# Reading a Nanobody Interface, One Swap at a Time

A histidine stands out on this target: it is the only ring-bearing side chain at a site built mostly from small residues, with a few acids on one side. The target is ketohydroxyglutarate aldolase from Nesterenkonia, and the binder is a nanobody. Structures and binding outcomes here are all computed; none has been measured.

Target sequence: MTEQEWVVTVADVYLTHLDDVIADLESVGFRPSGVLRSLGQVTGCTSAAHASADSVRGALASVTGVTAVDAVHRYRAAPPDADIQ

Starting nanobody sequence: QVQLQESGGGLVQAGGSLRLSCAASGRTISTYPVGWFRQAPGKEREFVATVLAKTDVTVYADFVKGRFTLSRDNAKNMVYLQMNSLKPEDTAVYYCGAIERGKNIFNEEYYAYWGQGTQVTVSS

A model of the two together, with the target as the first chain:
Amino acid sequence: MTEQEWVVTVADVYLTHLDDVIADLESVGFRPSGVLRSLGQVTGCTSAAHASADSVRGALASVTGVTAVDAVHRYRAAPPDADIQ
Amino acid sequence: QVQLQESGGGLVQAGGSLRLSCAASGRTISTYPVGWFRQAPGKEREFVATVLAKTDVTVYADFVKGRFTLSRDNAKNMVYLQMNSLKPEDTAVYYCGAIERGKNIFNEEYYAYWGQGTQVTVSS
Repeated sequence: MTEQEWVVTVADVYLTHLDDVIADLESVGFRPSGVLRSLGQVTGCTSAAHASADSVRGALASVTGVTAVDAVHRYRAAPPDADIQ
Repeated sequence: QVQLQESGGGLVQAGGSLRLSCAASGRTISTYPVGWFRQAPGKEREFVATVLAKTDVTVYADFVKGRFTLSRDNAKNMVYLQMNSLKPEDTAVYYCGAIERGKNIFNEEYYAYWGQGTQVTVSS
């Protein structure tokens, strides 16, 4: 079972309430790893233990202040033991 | 400390409707995500729907498929689950639960407060 990484985009008017947006994201299973304030984005991951990826994406997208939810795909990286980047 | 009490369960024929209510006391429920789980005999308790804290954002399990609508009335400290187009597989004990904001609403283990449950039986 792999975790899915996401980039969540937050509307500018909600950046002054980013803590509330993040709390709601966490309620739907999102574990934040970074905030890109200049882009209005929050990065993080979710697990599919209790809900499908489609359901999780839908839940993230439904959070007030969220304008986009984009999956991060890293499986195209080099083989597991390769740190060639 | 929140006390939760479900009501509105009963026996209904397939295709029918029921409205479940969850009355909260002790604290205002607007600061908690509040939702519903169900458990059929011999099965694990499963997520149905939850409304998030401070907003009216609602999250539904895939099997709901638009048949159920969750709402919250903060003035009455109530949460409602309108269940339409009921099927025999919806037969279960329905539990209202409350969880701290920021904890994963899909994981029943994080729900700190539960009601006693209300039986819903859908006959074919």

Numbering runs sequentially along each chain. The histidine is target His50, in a loop. Target helices supply Asp20, Ala23, Asp24, Ser27 and Val28, and also Ser55, Ala59 and Ser62. The nanobody meets them mainly with CDR2 and CDR3. In each round, swaps are made to the baseline, the best design so far, and a stronger predicted binder replaces it.

## CDR2 and the Tip of CDR3

Problem: In round 1, V57L enlarges a CDR2 side chain resting against target Ser62 and Val63, while R101G removes a CDR3 side chain that pairs with Asp20 and Asp24. How does the pair fare?

Solution: The double swap is expected to be a much weaker binder, so the starting design remains the baseline. Arg101 also hydrogen-bonds to the backbone of Asp20 and touches Ala23. Glycine has no side chain to do any of this, which probably hurts, but V57L may contribute too. The model gives no reliable placement for the new interface.

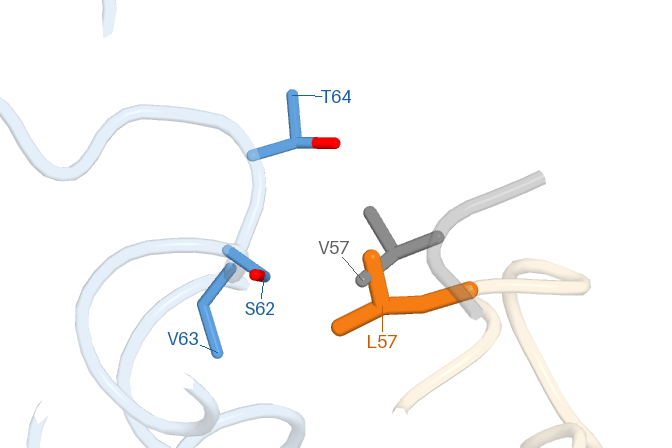
V57L beside target Ser62, Val63 and Thr64, with the old side chain gray, the new one orange and the target blue. Here and below, any dashes link polar atoms that lie close in one sampled model; the text follows the consensus of the predictions, so the two can differ.

Problem: Round 2 makes one CDR2 swap, V59I. Valine 59 touches target Ala59. What does one more carbon do?

Solution: V59I is expected to be a stronger binder and becomes the baseline. Ile59 keeps Ala59 and adds Val28, a greasy contact that plausibly helps. Elsewhere, the binder's Lys54 now forms a salt bridge with Asp20.

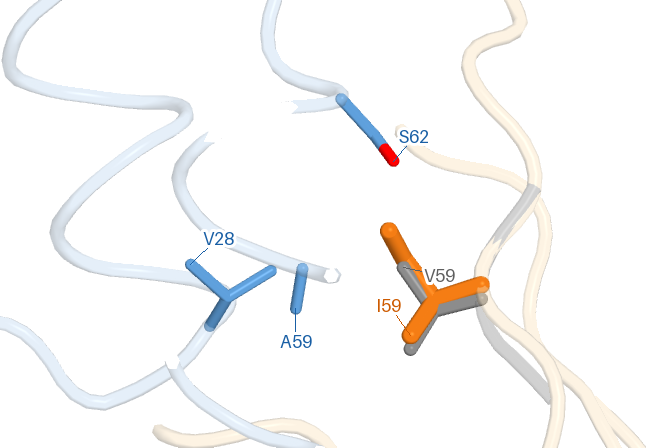
V59I beside target Val28, Ala59 and Ser62.

Problem: Round 3 joins K54R in CDR2 with F106W in CDR3. Lys54 pairs with target Asp20; Phe106 lies against Val28, His50 and Ala51. Does the combination help?

Solution: Yes, it is expected to be a stronger binder, and both swaps enter the baseline. Trp106 keeps Phe106's contacts, adds Ser55, Val56 and Ala59, and hydrogen-bonds to the backbone of Val28. Its larger aromatic surface is a likely reason, though the swaps are not separated. Arg54 holds no steady contact here, and the binder's Thr55 loses its touch on Thr64.

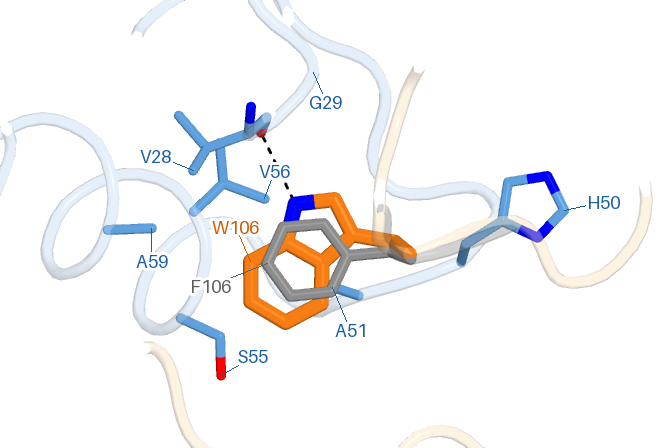
F106W among target Val28, Gly29, His50, Ala51, Ser55, Val56 and Ala59.

## Around Ser27 and Val28

Problem: In round 4, G102K gives a side chain to a CDR3 glycine whose backbone hydrogen-bonds to target Ser27. Is a long, charged group useful here?

Solution: By prediction it changes little: the variant is expected to be about as strong a binder, and the baseline stays put. Lys102 keeps the backbone bond and reaches Ala23 and Glu26. Its charge suits Glu26, but the added contacts bring no clear gain on their own.

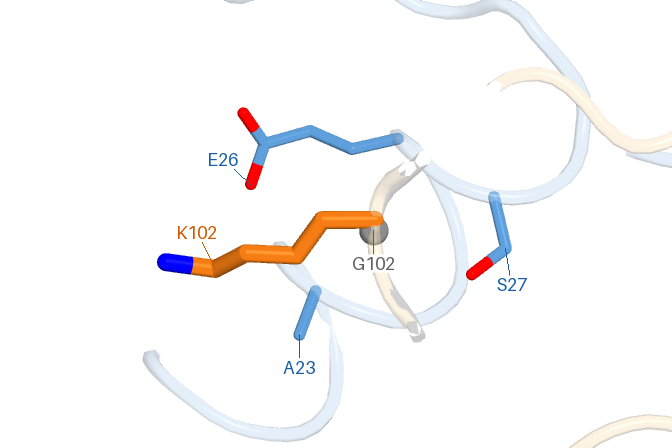
G102K beside target Ala23, Glu26 and Ser27.

Problem: Round 5 pairs I59L in CDR2 with G102Q in CDR3. One reshapes a side chain on target Val28 and Ala59; the other puts a neutral, polar group near Ser27. What follows?

Solution: The pair is expected to be a much weaker binder and is set aside. No dependable pose emerges, so the new contacts cannot be read. Leucine is as greasy as isoleucine but branches differently, which may disturb the fit; the glutamine could equally be at fault.

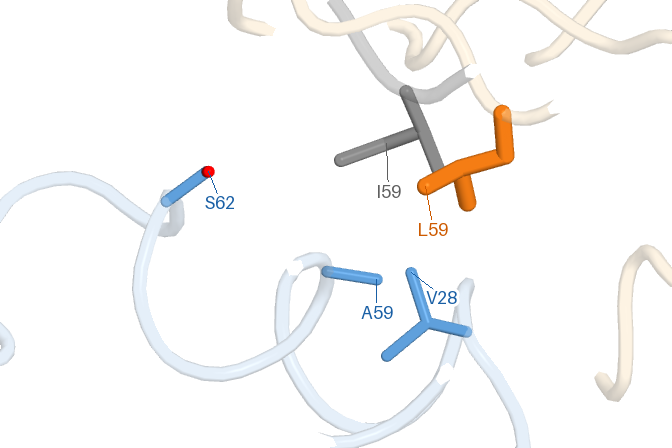
I59L beside target Val28, Ala59 and Ser62.

Problem: Round 6 makes three swaps: L52W in CDR2, with R101S and N107Q in CDR3. In the baseline, Leu52 touches target Val28, Arg101 pairs with Asp20 and Asp24, and Asn107 hydrogen-bonds to His50. Can the site absorb all three?

Solution: The triple variant is expected to be a much weaker binder, and the baseline is unchanged. The modelled interface is too uncertain to show what replaces the old contacts. Serine cannot supply arginine's positive charge beside two acids, a plausible part of the loss, but the other swaps share the suspicion.

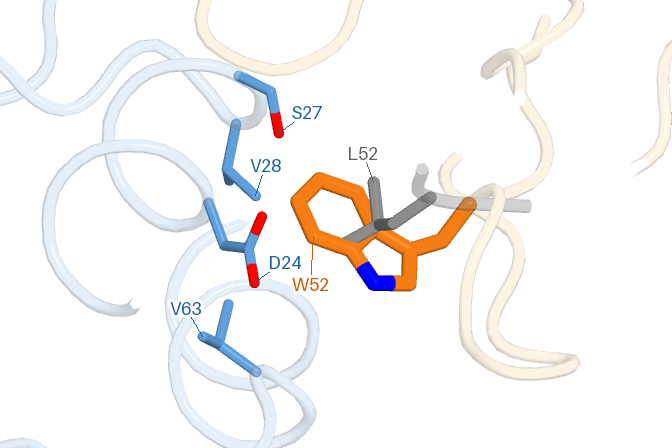
L52W beside target Asp24, Ser27, Val28 and Val63.

Problem: Round 7 combines I59S in CDR2 with K103L and I105N in CDR3. Ile59 and Ile105 both touch target Val28, while Lys103 only grazes Glu26 and Ser27. What do two polar replacements and one greasy one do?

Solution: Together they are expected to make a much weaker binder, so none is kept. The prediction does not settle on an interface. Both isoleucines give up greasy surface near Val28, which likely matters, though the share of each swap is unknown.

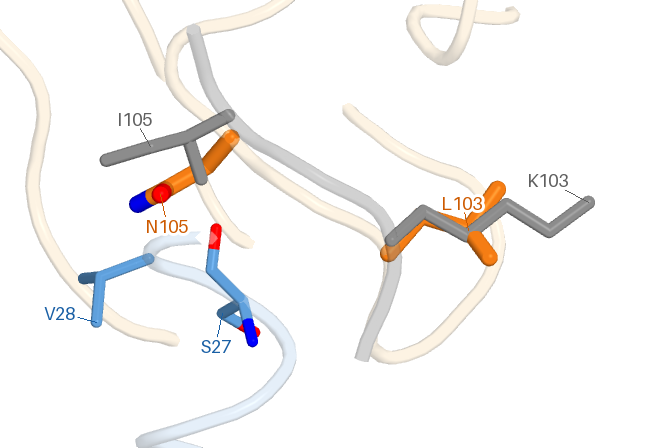
K103L and I105N, laid onto the earlier design's pose, beside target Ser27 and Val28.

Problem: Round 8 tries V57A in CDR2 with K103R and N104L in CDR3. Val57 rests on target Ser62, and Asn104 on Gly29. Do these outlying positions have slack?

Solution: Not in this combination, which is expected to be a much weaker binder; the baseline holds. No trustworthy contacts can be assigned to the new side chains. Alanine offers less surface than valine, and leucine gives up asparagine's polarity, but the contacts do not reveal which change matters.

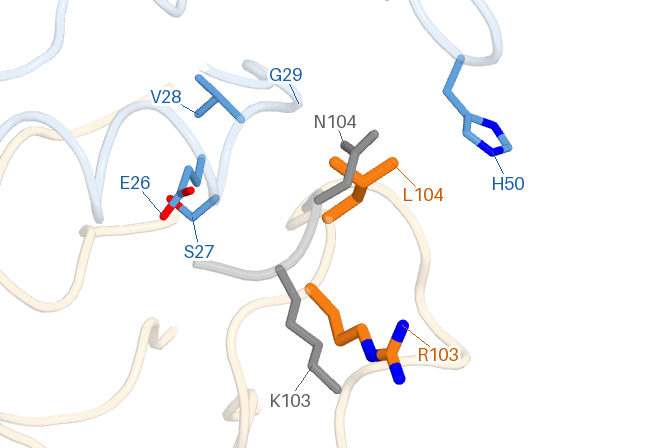
N104L and K103R beside target Glu26, Ser27, Val28, Gly29 and His50.

## From Ser27 to His50

Problem: Round 9 places I105T and N107L in CDR3. Ile105 shares a backbone-to-backbone hydrogen bond with target Ser27 and touches Val28; Asn107 hydrogen-bonds to His50. What if one turns polar and the other greasy?

Solution: The pair is expected to be a weaker binder, and the baseline stays. Thr105 keeps the backbone bond and adds a side-chain bond to the backbone of Ser27, but loses Val28. Leu107 cannot hydrogen-bond through its side chain and just brushes His50. Trp106 also loses Ser55 and Ala59, while Val57 gains Val63. Lost greasy contact and lost polarity are both plausible causes.

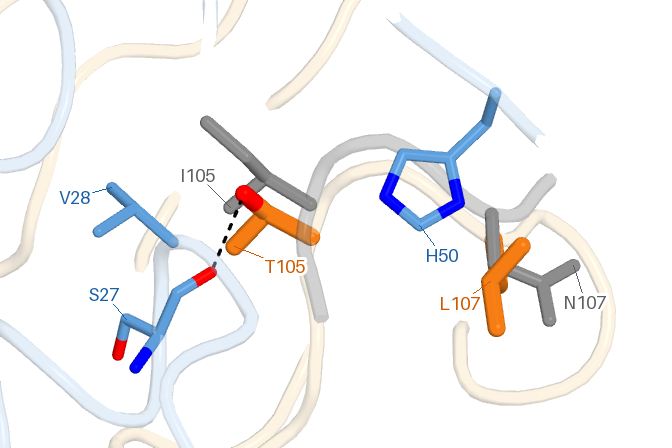
I105T and N107L beside target Ser27, Val28 and His50.

Problem: Round 10 isolates one CDR2 position with I59W. Ile59 touches target Val28 and Ala59. Would a large aromatic ring cover more?

Solution: I59W is expected to be a much weaker binder, and Ile59 is retained. The model finds no reliable arrangement for the tryptophan. Its bulk is probably too much for this spot, since nothing else changes.

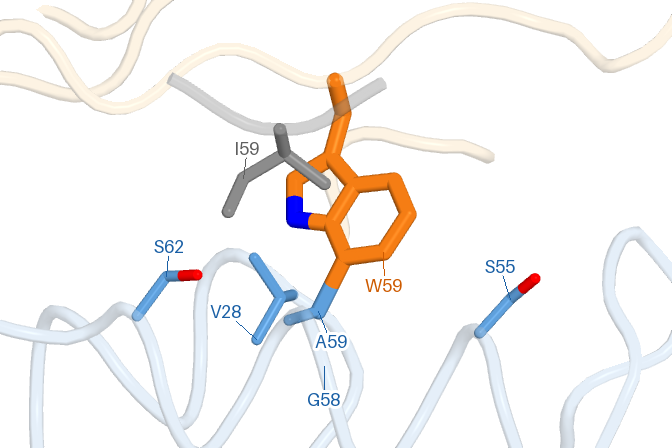
I59W beside target Val28, Ser55, Gly58, Ala59 and Ser62.

## The Acidic Side and CDR1

Problem: Round 11 joins P33N in CDR1, T58V in CDR2 and G102K in CDR3. Pro33 only grazes target Ser27, Thr58 has no steady contact, and Gly102 uses its backbone on Ser27. What does the trio do?

Solution: It is expected to be a stronger binder, and all three swaps join the baseline. Asn33 hydrogen-bonds to Ser27, while Lys102 reaches Ala23 and Glu26. Arg54 now touches Asp20 and Asp24 and forms a salt bridge with Asp24. Against that, Leu52 loses Val28 and Arg101 loses Ala23. Added polar and charged pairing likely helps, but G102K alone made little difference, and the trio is never fully separated.

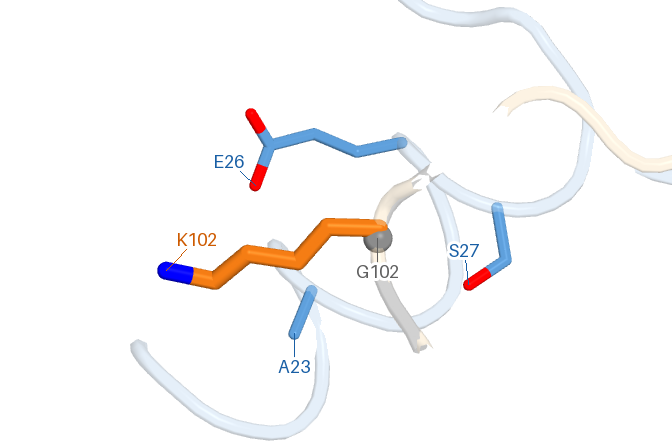
G102K beside target Ala23, Glu26 and Ser27.

Problem: Round 12 tests I105Q alone in CDR3. Ile105 touches target Ser27 and Val28. Can a polar side chain of similar reach stand in?

Solution: I105Q is expected to be a much weaker binder and is not adopted. Gln105 keeps the listed contacts, including the backbone bond to Ser27. Losses appear elsewhere: Arg54 from Asp24, Thr55's hydrogen bond to Thr64, and Arg101's to the backbone of Asp20. A polar group against Val28 is probably a poor match, though the contacts at 105 do not show it.

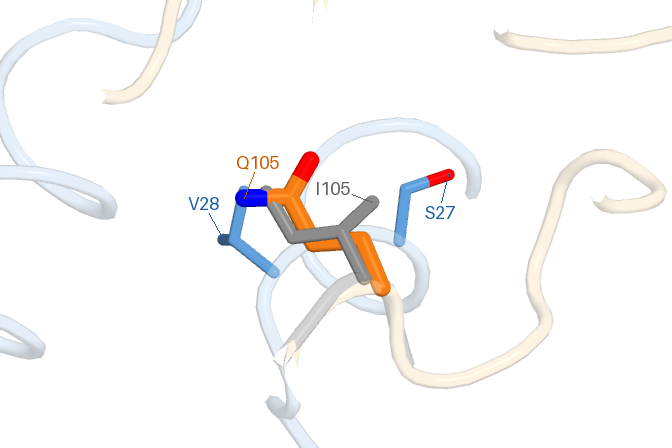
I105Q beside target Ser27 and Val28.

Problem: Round 13 pairs K102N with I105V, both in CDR3. One removes a charge near target Glu26; the other trims a greasy side chain near Val28. How much do these modest changes matter?

Solution: A great deal, by prediction: the pair is expected to be a much weaker binder, so the baseline stands. Asn102 keeps its contacts with Ala23, Glu26 and Ser27, while Val105 loses Val28. The same distant contacts vanish as in round 12. Less greasy reach and a missing charge could each contribute.

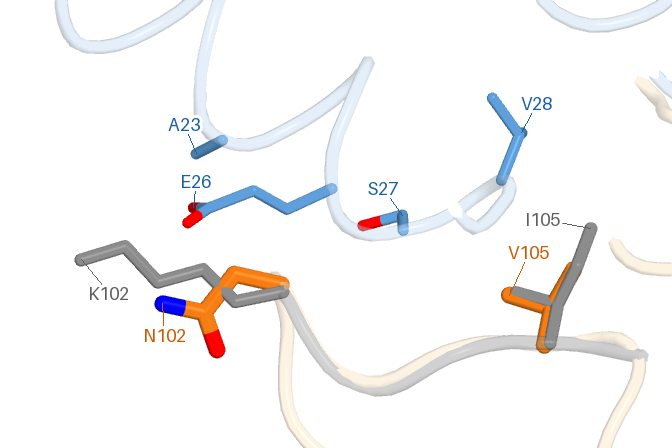
K102N and I105V beside target Ala23, Glu26, Ser27 and Val28.

Problem: Round 14 replaces the CDR3 aromatic with W106R. Trp106 lies across target His50, Ala51, Ser55, Val56 and Ala59. Could a long, charged chain take over?

Solution: W106R is expected to be a much weaker binder, and Trp106 remains. No settled pose shows where the arginine goes. Losing a broad aromatic surface over mostly small residues is the likely reason.

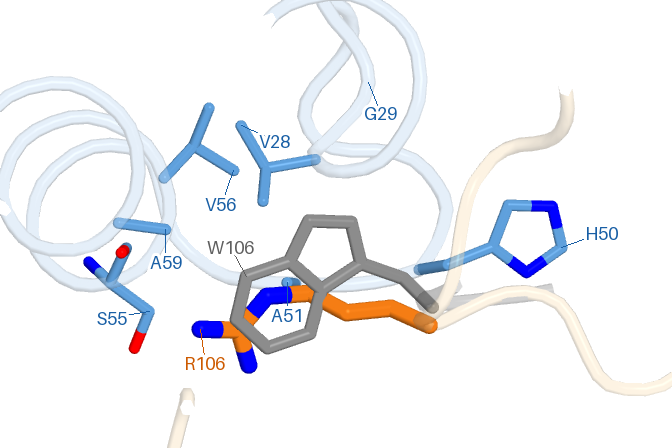
W106R, laid onto the earlier design's pose, among target Val28, Gly29, His50, Ala51, Ser55, Val56 and Ala59.

Problem: Round 15 tries K102Y in CDR3. Lys102 touches target Ala23 and Glu26, and its backbone bonds to Ser27. Does an aromatic ring do as well?

Solution: K102Y is expected to be a weaker binder and is not carried forward. Tyr102 keeps only Ala23, and Asn104 loses Gly29. Tyrosine lacks the positive charge that suits Glu26, which may explain part of the drop.

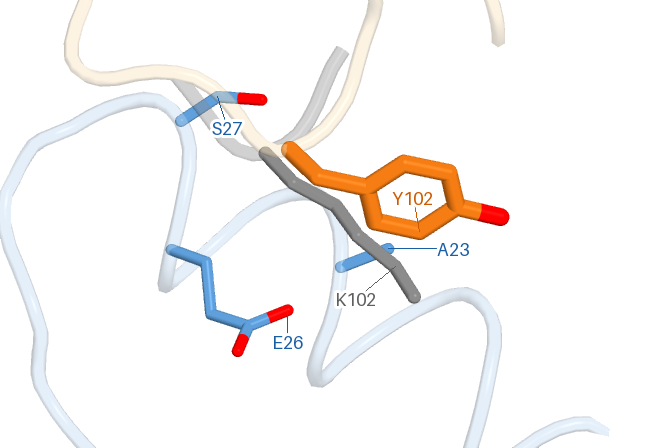
K102Y beside target Ala23, Glu26 and Ser27.

Problem: Round 16 returns to CDR2 with I59V, restoring the original valine. Ile59 touches target Val28 and Ala59. Does the extra carbon still matter?

Solution: Hardly: I59V is expected to be about as strong a binder, and the baseline keeps Ile59. Val59 loses Val28 but holds Ala59. Both side chains are greasy and compact, so either seems to suit this spot.

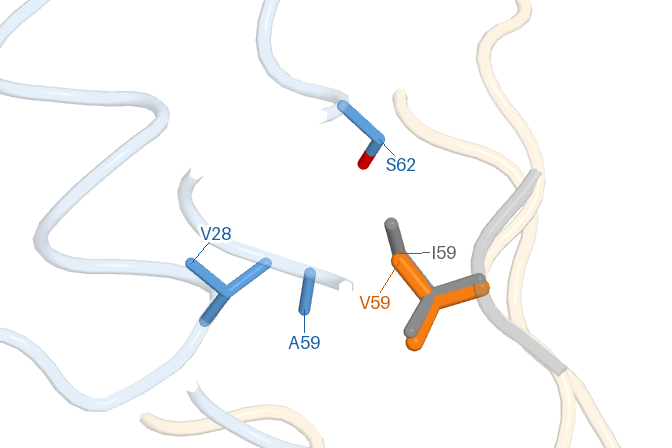
I59V beside target Val28, Ala59 and Ser62.

Problem: Round 17 shortens a CDR2 side chain with L52A. In the baseline, Leu52 touches only target Asp24. Is it dispensable?

Solution: L52A is expected to be a much weaker binder, and Leu52 stays. The prediction yields no firm interface. Alanine's smaller greasy surface is the probable cause, though one listed contact hardly accounts for so large a drop.

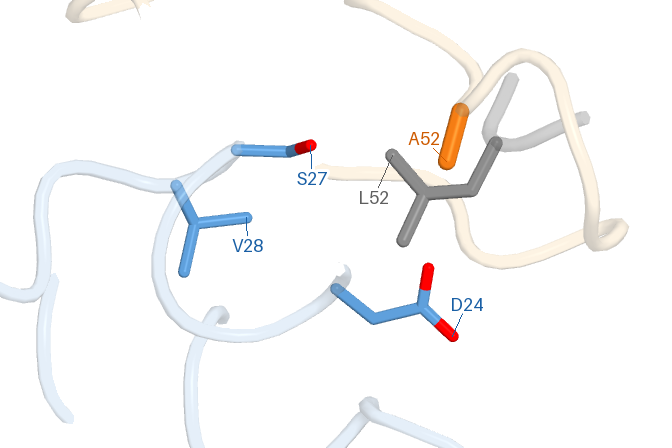
L52A beside target Asp24, Ser27 and Val28.

The best design overall is therefore the one from round 11. It is expected to be a much stronger binder than the starting nanobody.

Final nanobody sequence: QVQLQESGGGLVQAGGSLRLSCAASGRTISTYNVGWFRQAPGKEREFVATVLARTDVVIYADFVKGRFTLSRDNAKNMVYLQMNSLKPEDTAVYYCGAIERKKNIWNEEYYAYWGQGTQVTVSS

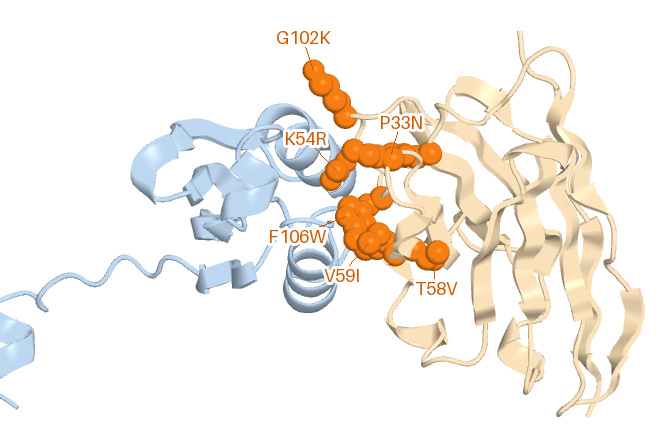
The final complex, with the target pale blue, the nanobody pale orange and the side chains changed from the start shown as orange spheres.

## What This Target Wants

The predictions favor a binder with a greasy center and charged or polar edges. Position 106 wants a broad aromatic: tryptophan serves well over Val28, His50 and Ala59, while arginine fails alone. Position 105 favors isoleucine; glutamine alone is much worse, and threonine, valine and asparagine all appear in losing combinations. Position 59 accepts valine or isoleucine but not tryptophan, with leucine and serine doubtful because they were tried only alongside other swaps. Position 52 needs more bulk than alanine, and leucine is the safe choice.

Toward the acids, the predictions favor keeping Arg101 for Asp20 and Asp24, though its replacements were never tested alone. Arg54 can also pair with Asp24. Lys102 suits Glu26 better than tyrosine does, yet brings little by itself in place of glycine. Asn33 offers a hydrogen bond to Ser27, and Asn107 one to His50, but neither position's effect is isolated. Val57 and Asn104 are also best left alone, with the same doubt. Above all, avoid oversized groups at 59, and polar or charged ones at 105 and 106.